# Side-chain swaps in a minibinder against ribosome maturation factor RimM

The target was ribosome maturation factor RimM from Eubacteriales.

Target sequence: MSLRRYLSVGYVTKPQGIKGEVKVEPLTDDVYRFDDLDEVFLKRGDRYIPVKVLGRKYIKNFVILKLEGFDDRNQAETLRGEYLWVSREQARPLPEDTYYIADIVGCCVETSDGRFLGRITGVLHTGSNDVYVVRDREEVLIPALKKVVTHVDIENRKIVVNADELEGLLPDED

Starting binder sequence: PPDETEEERKERLRKLIRKLIITFAIFGPKFDSLADMRAGLIDFLASALAQMGVPMNDEDYQIMIDLADEYVAQQ

The predicted pose of the binder on its target:
């Protein structure tokens, strides 16, 4: 299974003004900023169509974007409900042992002795360390600490955890 | 599950909250007082349940508070 080549970074909620600008909700789990992007992609079927970013403004929790080819409100309206994408090459490099949530969600989680715990359905942000929500029949909560998470293979969607560090958190095998 | 009774739903919620409390107990911050621990635990639980998309009515919130108070009383 190969990594996704494109990552969503924003969602167009509506046109903004009369000159083709659009109001975009940033996807908060992305680690890059719109100031670093001169190009985004629109998904059309299985294709990703590049669109130049001509301008940006930040208002509260949103970004206002001016995209090449969308010059009035009617043209901007066609973007309502669209996701904006970037290539993985445009994404900033992550620090060592840091992963995109999009790459982590869906990974299989096993103990080092091969016990399947489930797949990651989400990540909790707790202020100190992240917690992976792992689900098979019920939830298993796995702190994302180096002593707990011993191996991460994003390309093969496999994560290995040390069961000895999780005493009291793992379900009974019955 | 679609045929889950309200009492089964509440018990599923209690099981989830207990798992969150265990996570907090093992990997959470240390506190100088039980009052600070209680406040930190309640904040942690409410935040975690919200992030997991768990809908909470007033009775569900009271269940969360009661389980947090049980934990603190045992410390």
């Amino acid at each position: 299974m190969s990594l996704r080549r494109y990552l969503s970074v924003g969602y167009v909620t509506k046109p903004q003004g009369i000159k083709g600008e659009v109001k975009v909700e940033p996807l908060t789990d992305d680690v890059y900023r719109f100031d670093d992007l001169d190009e985004v992609f629109l998904k059309r079927g299985d294709r990703y169509i590049p669109v130049k970013v001509l301008g940006r403004k930040y208002i509260k929790n949103f970004v206002i974007l001016k995209l090449e080819g969308f010059d009035d409100r009617n043209q901007a309206e066609t973007l309502r409900g669209e996701y904006l994408w970037v290539s993985r090459e445009q994404a900033r490099p992550l620090p060592e042992d840091t992963y995109y949530i999009a790459d982590i969600v869906g990974c299989c989680v096993e103990t080092s002795d091969g016990r399947f715990l489930g797949r990651i359905t989400g990540v909790l942000h707790t202020g100190s360390n992240d917690v992976y929500v792992v689900r098979d029949r019920e939830e298993v909560l796995i702190p994302a600490l180096k002593k707990v998470v011993t191996h991460v293979d994003i390309e093969n969607r496999k994560i290995v955890v040390n069961a000895d560090e999780l005493e009291g958190l793992l379900p009974d095998e019955d | 599950p679609p045929d889950e009774t309200e009492e089964e739903r509440k018990e599923r919620l209690r099981k989830l909250i207990r798992k969150l409390i265990i996570t907090f107990a093992i990997f959470g911050p240390k506190f100088d007082s039980l009052a600070d621990m209680r406040a930190g635990l309640i904040d942690f639980l409410a935040s975690a349940l919200a992030q997991m998309g768990v809908p909470m009515n007033d009775e569900d919130y009271q269940i969360m508070i009661d389980l947090a108070d049980e934990y603190v009383a045992q410390q």

All structures and outcomes described here were predicted by computation, and none was measured in an experiment.

Candidate 1. The swap p.Leu16Val shortened a residue in the binder's first helix that only grazed target Glu139. Against the target, it made for a worse predicted binder, so the starting design remained the parent sequence. Valine also grazed Glu139, while binder Met52 lost contact with target Val133. The local contacts did not explain the decline, which may have been indirect.

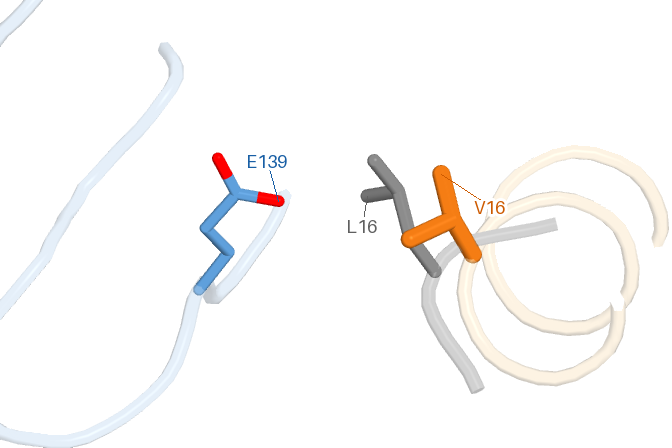
The p.Leu16Val site beside target Glu139, with the old side chain in gray, the new one in orange and target residues in blue. Throughout, dashed lines are the polar contacts of just the one model drawn; a bond that most other predictions lack is treated as absent in the text.

Candidate 2. Binder Leu20, in the first helix, rested against target Leu141. Introducing p.Leu20Arg brought a decline in predicted binding, and the swap was dropped. The binder adopted a different pose, with arginine lying against target Leu124 and forming a salt bridge to target Glu139. The new charge pair apparently could not make up for the original hydrophobic fit.

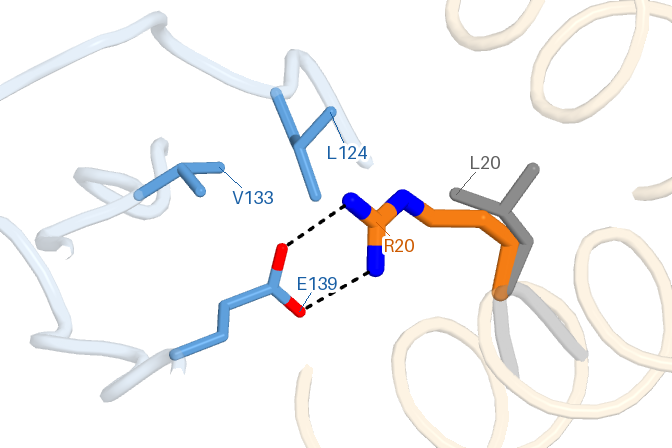
The p.Leu20Arg site with target Leu124, Val133 and Glu139, the old binder superimposed on the new pose.

Candidate 3. The swap p.Thr23Val replaced a first-helix threonine that lightly brushed target Val131, Leu141 and Leu169. It was expected to strengthen the complex greatly, and this candidate became the parent sequence. Valine packed against Leu141 and Leu169; binder Ile22 gained target Gly168, while binder Phe27 lost Leu169. Valine has threonine's shape with a methyl in place of the hydroxyl, so it probably suited this nonpolar patch by avoiding the cost of burying a polar group.

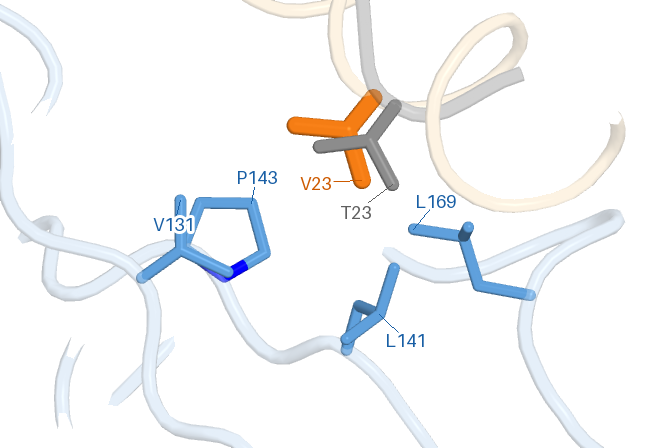
The p.Thr23Val site among target Val131, Leu141, Pro143 and Leu169.

Candidate 4. With p.Val23Met, a longer side chain replaced the binder valine that touched target Leu141 and Leu169. This made for a worse binder in the model, and valine stayed. Methionine kept both contacts and also reached target Val131 and Pro143. Touching more residues need not mean fitting better: the site seemed to prefer a compact hydrophobic group to a long, flexible one.

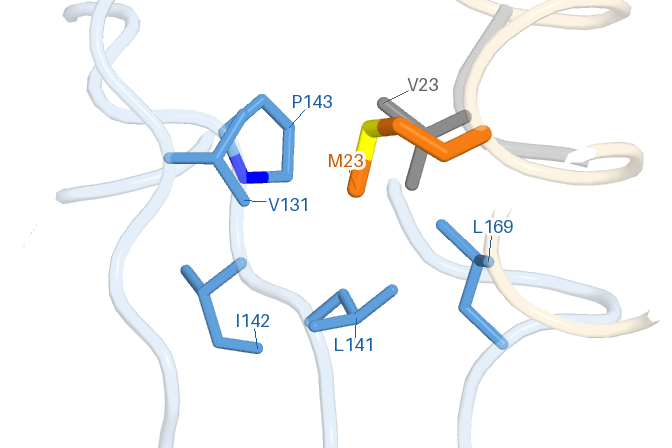
The p.Val23Met site with target Val131, Leu141, Ile142, Pro143 and Leu169.

Candidate 5. Binder Ile22, in the first helix, lay against the target loop residues Gly168 and Leu169. Introducing p.Ile22Phe lowered predicted binding, and isoleucine was retained. The ring met the same residues, while binder Phe27 lost target Val148. The added bulk found no new partner and may have disturbed the packing nearby.

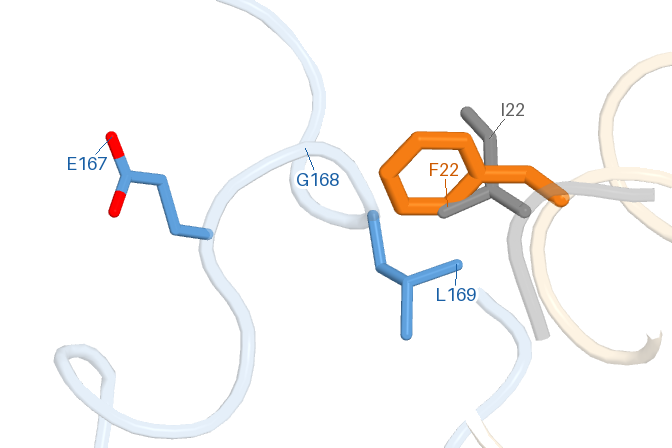
The p.Ile22Phe site beside target Glu167, Gly168 and Leu169.

Candidate 6. In the binder's second helix, p.Gln51His replaced a glutamine that touched target Leu124 and His125 and hydrogen-bonded to the latter's backbone. The swap was expected to weaken the complex severely and was discarded. The pose shifted, and histidine met target Tyr11, Gly81 and Tyr83, bonding to the Gly81 backbone. Binder Phe27 gained backbone hydrogen bonds, but binder Lys19, Leu20 and Ile22 all lost contacts. A shorter, rigid ring probably could not reproduce the bond that helped glutamine position the helix.

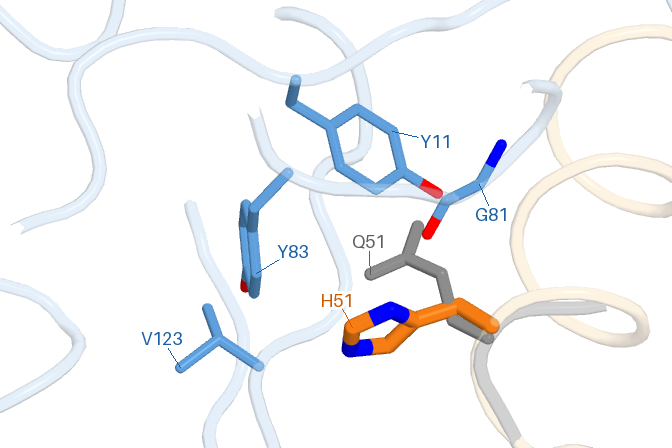
The p.Gln51His site with target Tyr11, Gly81, Tyr83 and Val123, the old binder overlaid on the new pose.

Candidate 7. Binder Lys19, in the first helix, formed a salt bridge with target Glu138 and a hydrogen bond to the backbone of target Glu139. The swap p.Lys19Trp made for a far worse predicted binder, so lysine stayed. Tryptophan gave up both interactions and leaned on target Leu141 in a shifted pose. Although contacts formed elsewhere, binder Ile22, Val23 and Phe27 lost target Gly168, Leu169 and Val148, respectively. The bulky ring may have pushed the helix out of its seat.

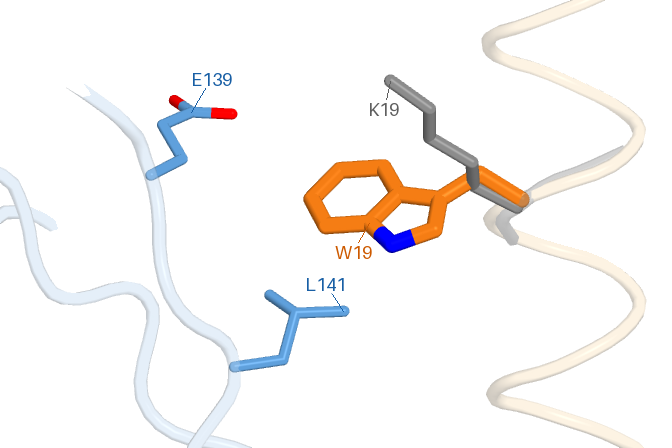
The p.Lys19Trp site with target Glu139 and Leu141, the old binder superimposed on the new pose.

Candidate 8. Binder Phe27, in the first helix, sat against target Pro143, Leu145, Lys147 and Val148. Introducing p.Phe27Tyr gave no appreciable shift in predicted binding, and the parent sequence was kept. Tyrosine lost Lys147, held the other contacts and hydrogen-bonded to the backbone of target Glu165. That bond perhaps only repaid the cost of taking the hydroxyl out of water.

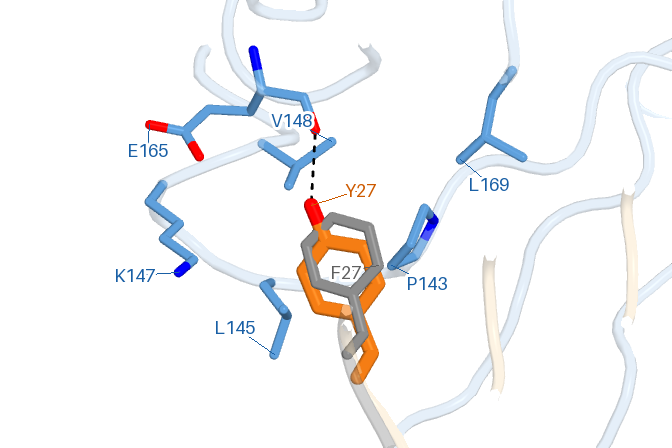
The p.Phe27Tyr site among target Pro143, Leu145, Lys147, Val148, Glu165 and Leu169.

Candidate 9. The swap p.Gln51Met removed the amide from the binder residue that touched target Leu124 and bonded to the backbone of target His125. It was expected to weaken the complex greatly and was not kept. In a shifted pose, methionine touched target Gly81 and Leu124 without the hydrogen bond, and binder Ile22 left target Gly168 and Leu169. Together with the histidine result, this suggested that the position needed both glutamine's reach and its amide.

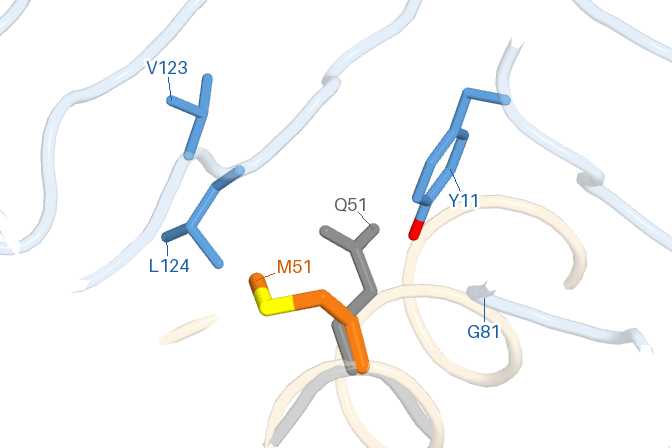
The p.Gln51Met site with target Tyr11, Gly81, Val123 and Leu124, the old binder overlaid on the new pose.

Candidate 10. The swap p.Met56Leu altered a binder loop residue that had no persistent contact with the target. It made for an essentially unchanged binder in the prediction and was not carried forward. Leucine likewise found no lasting partner, which probably explained the indifference.

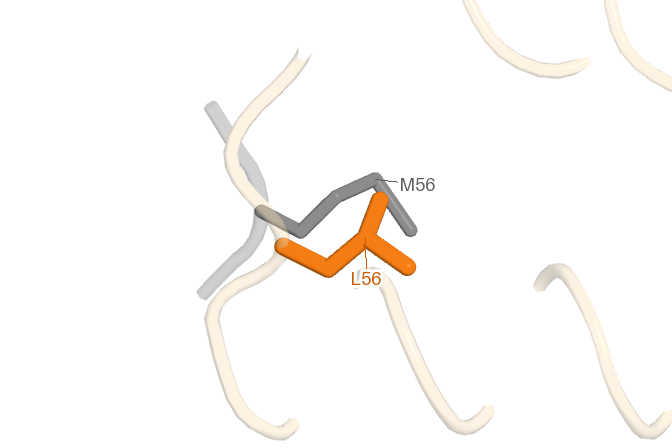
The p.Met56Leu site, with no target residue near enough to be drawn.

Candidate 11. Binder Met52, in the second helix, packed against the target strand residues Leu124 and Val133. Introducing p.Met52Leu improved predicted binding, and this candidate became the parent sequence. Leucine kept both partners while the first helix's contacts rearranged. Binder Val23 and Ile26 gained target Pro143, Val23 left target Leu141, and binder Lys19 traded its salt bridge and hydrogen bond for contact with target Leu169. The less flexible leucine may have seated the binder more snugly, at the expense of polar contacts that were apparently dispensable.

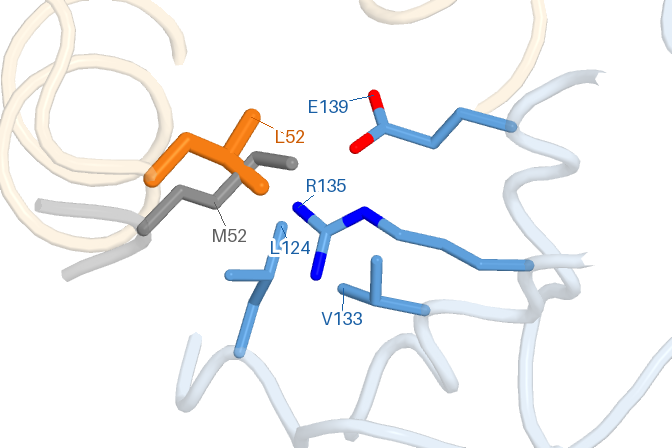
The p.Met52Leu site with target Leu124, Val133, Arg135 and Glu139.

Candidate 12. The swap p.Phe27Tyr was repeated in the new parent sequence, where binder Phe27 touched target Asn129, Val131, Pro143 and Leu145. This time it was expected to weaken the complex sharply, and phenylalanine stayed. Tyrosine kept only Leu145 and added target Thr126. The ring's altered surroundings probably accommodated the hydroxyl poorly, illustrating how a swap's effect can depend on the rest of the sequence.

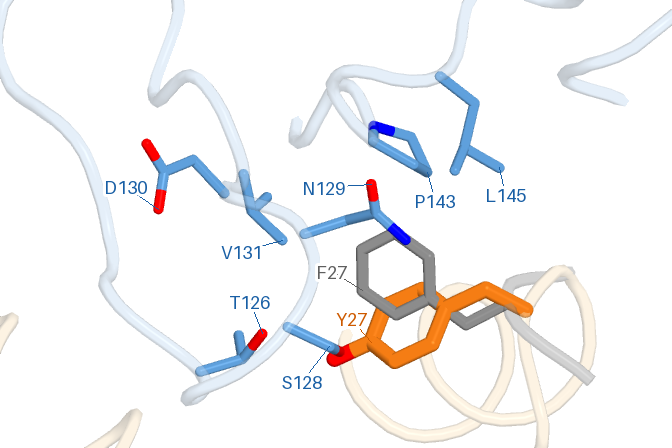
The p.Phe27Tyr site with target residues including Thr126, Asn129, Val131, Pro143 and Leu145.

Candidate 13. With p.Phe27Met, a flexible chain replaced the same binder ring beside target Asn129, Val131, Pro143 and Leu145. This made for a binder of about equal predicted strength, so the parent sequence stood. Methionine touched target Thr126 and Pro143. Meanwhile binder Val23 gained target Val131 and Leu141, and binder Ile26 gained target Leu169, which may have offset the loss of the ring.

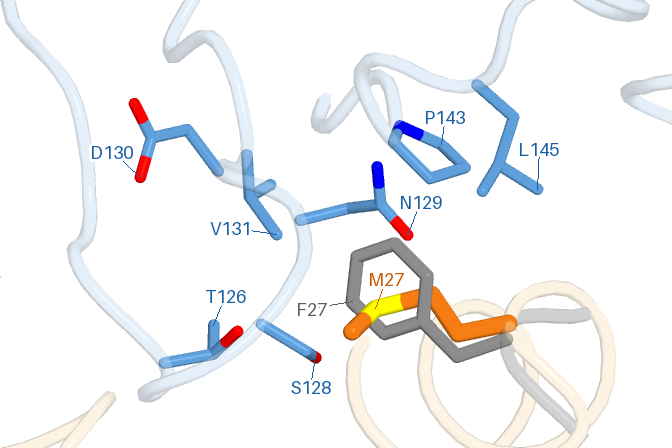
The p.Phe27Met site with target residues including Thr126, Val131, Pro143 and Leu145.

Candidate 14. Binder Leu52 rested on target Leu124 and Val133. Introducing its isomer through p.Leu52Ile brought a decline in modelled binding, and leucine was retained. Isoleucine reached only Leu124. Binder Lys19 recovered its polar contacts, but binder Val23 and Ile26 lost target Pro143. Branching next to the backbone probably kept isoleucine from spanning the surface that leucine and methionine had covered.

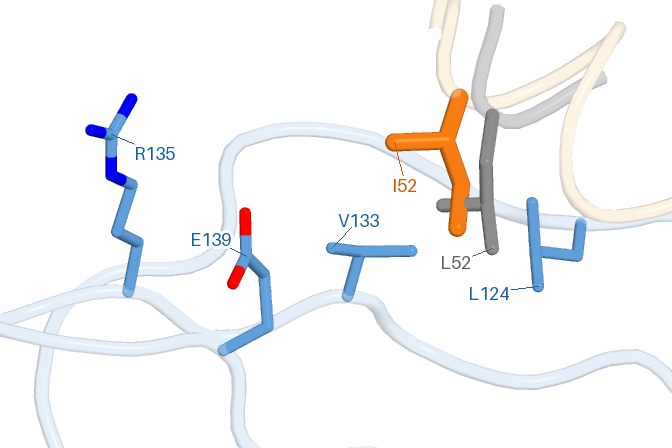
The p.Leu52Ile site with target Leu124, Val133, Arg135 and Glu139.

Candidate 15. The swap p.Lys19Tyr replaced the binder lysine that now lay against target Leu169. It was expected to weaken the complex and was set aside. Tyrosine packed against target Leu141 and Leu169 and hydrogen-bonded to their backbones, yet binder Val23 lost target Pro143 and binder Leu52 lost target Val133. As with tryptophan, an aromatic ring here seemed to gain its own contacts at the expense of packing elsewhere.

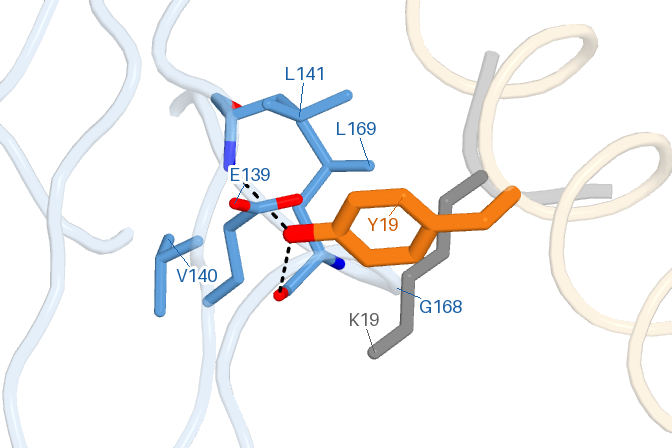
The p.Lys19Tyr site among target Glu139, Val140, Leu141, Gly168 and Leu169.

Candidate 16. The swap p.Phe27Gln put a polar side chain where the binder's ring met target Asn129, Val131, Pro143 and Leu145. Against the target, it made for a roughly unchanged predicted binder and was not adopted. Glutamine exchanged that packing for a hydrogen bond to the Asn129 backbone. Like methionine, it may have been flexible enough to find a compensating interaction.

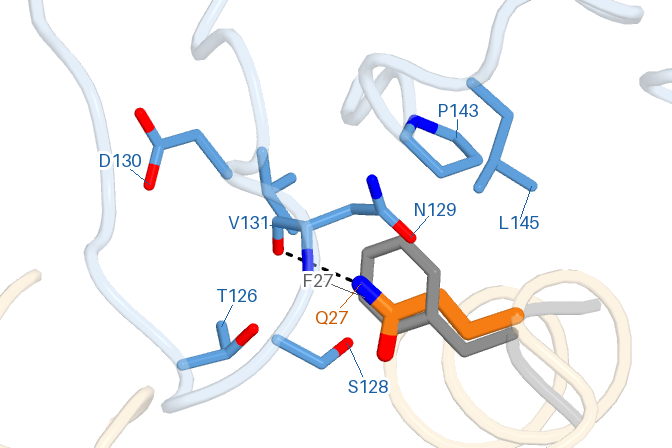
The p.Phe27Gln site with target residues including Asn129, Val131, Pro143 and Leu145.

The best design overall was candidate 11, carrying p.Thr23Val + p.Met52Leu. It ranked far above the starting design in predicted binding, and its interface was modelled with confidence.

Final binder sequence: PPDETEEERKERLRKLIRKLIIVFAIFGPKFDSLADMRAGLIDFLASALAQLGVPMNDEDYQIMIDLADEYVAQQ

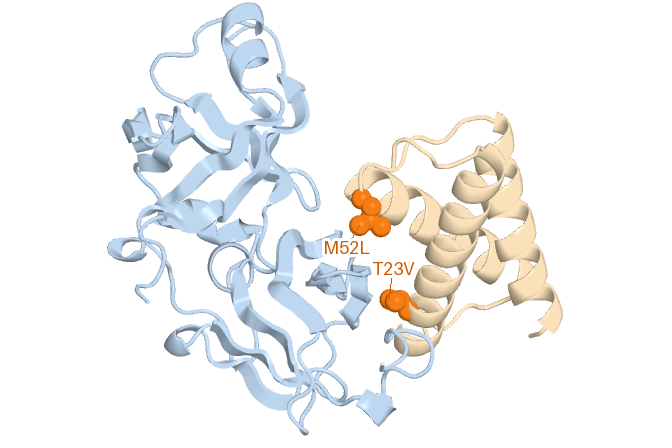
The whole final complex, with the target in pale blue, the binder in pale orange and the side chains that differ from the start as orange spheres.

The predictions favored a binder that laid closely fitting nonpolar side chains from two helices across the target's strands and loops. On the first helix, these were Leu20 against target Leu141, Ile22 against target Gly168 and Leu169, and a compact Val23 against target Pro143 and Leu169. On the second, they favored Leu52 spanning target Leu124 and Val133, beside a Gln51 amide bonded to the backbone of target His125. Binder Ile26 and Phe44 also touched the target but were never varied. Binder position 27 accepted phenylalanine, methionine or glutamine, and position 16 did better with leucine than valine.

The predictions most strongly disfavored histidine or methionine at binder position 51, tryptophan in place of Lys19, threonine at 23 and, once Leu52 was present, tyrosine at 27. They also counted against tyrosine at 19, arginine at 20, extra bulk at 22 or 23, and isoleucine at 52. An added hydrogen bond or salt bridge generally mattered less than preserving the fit of both helices.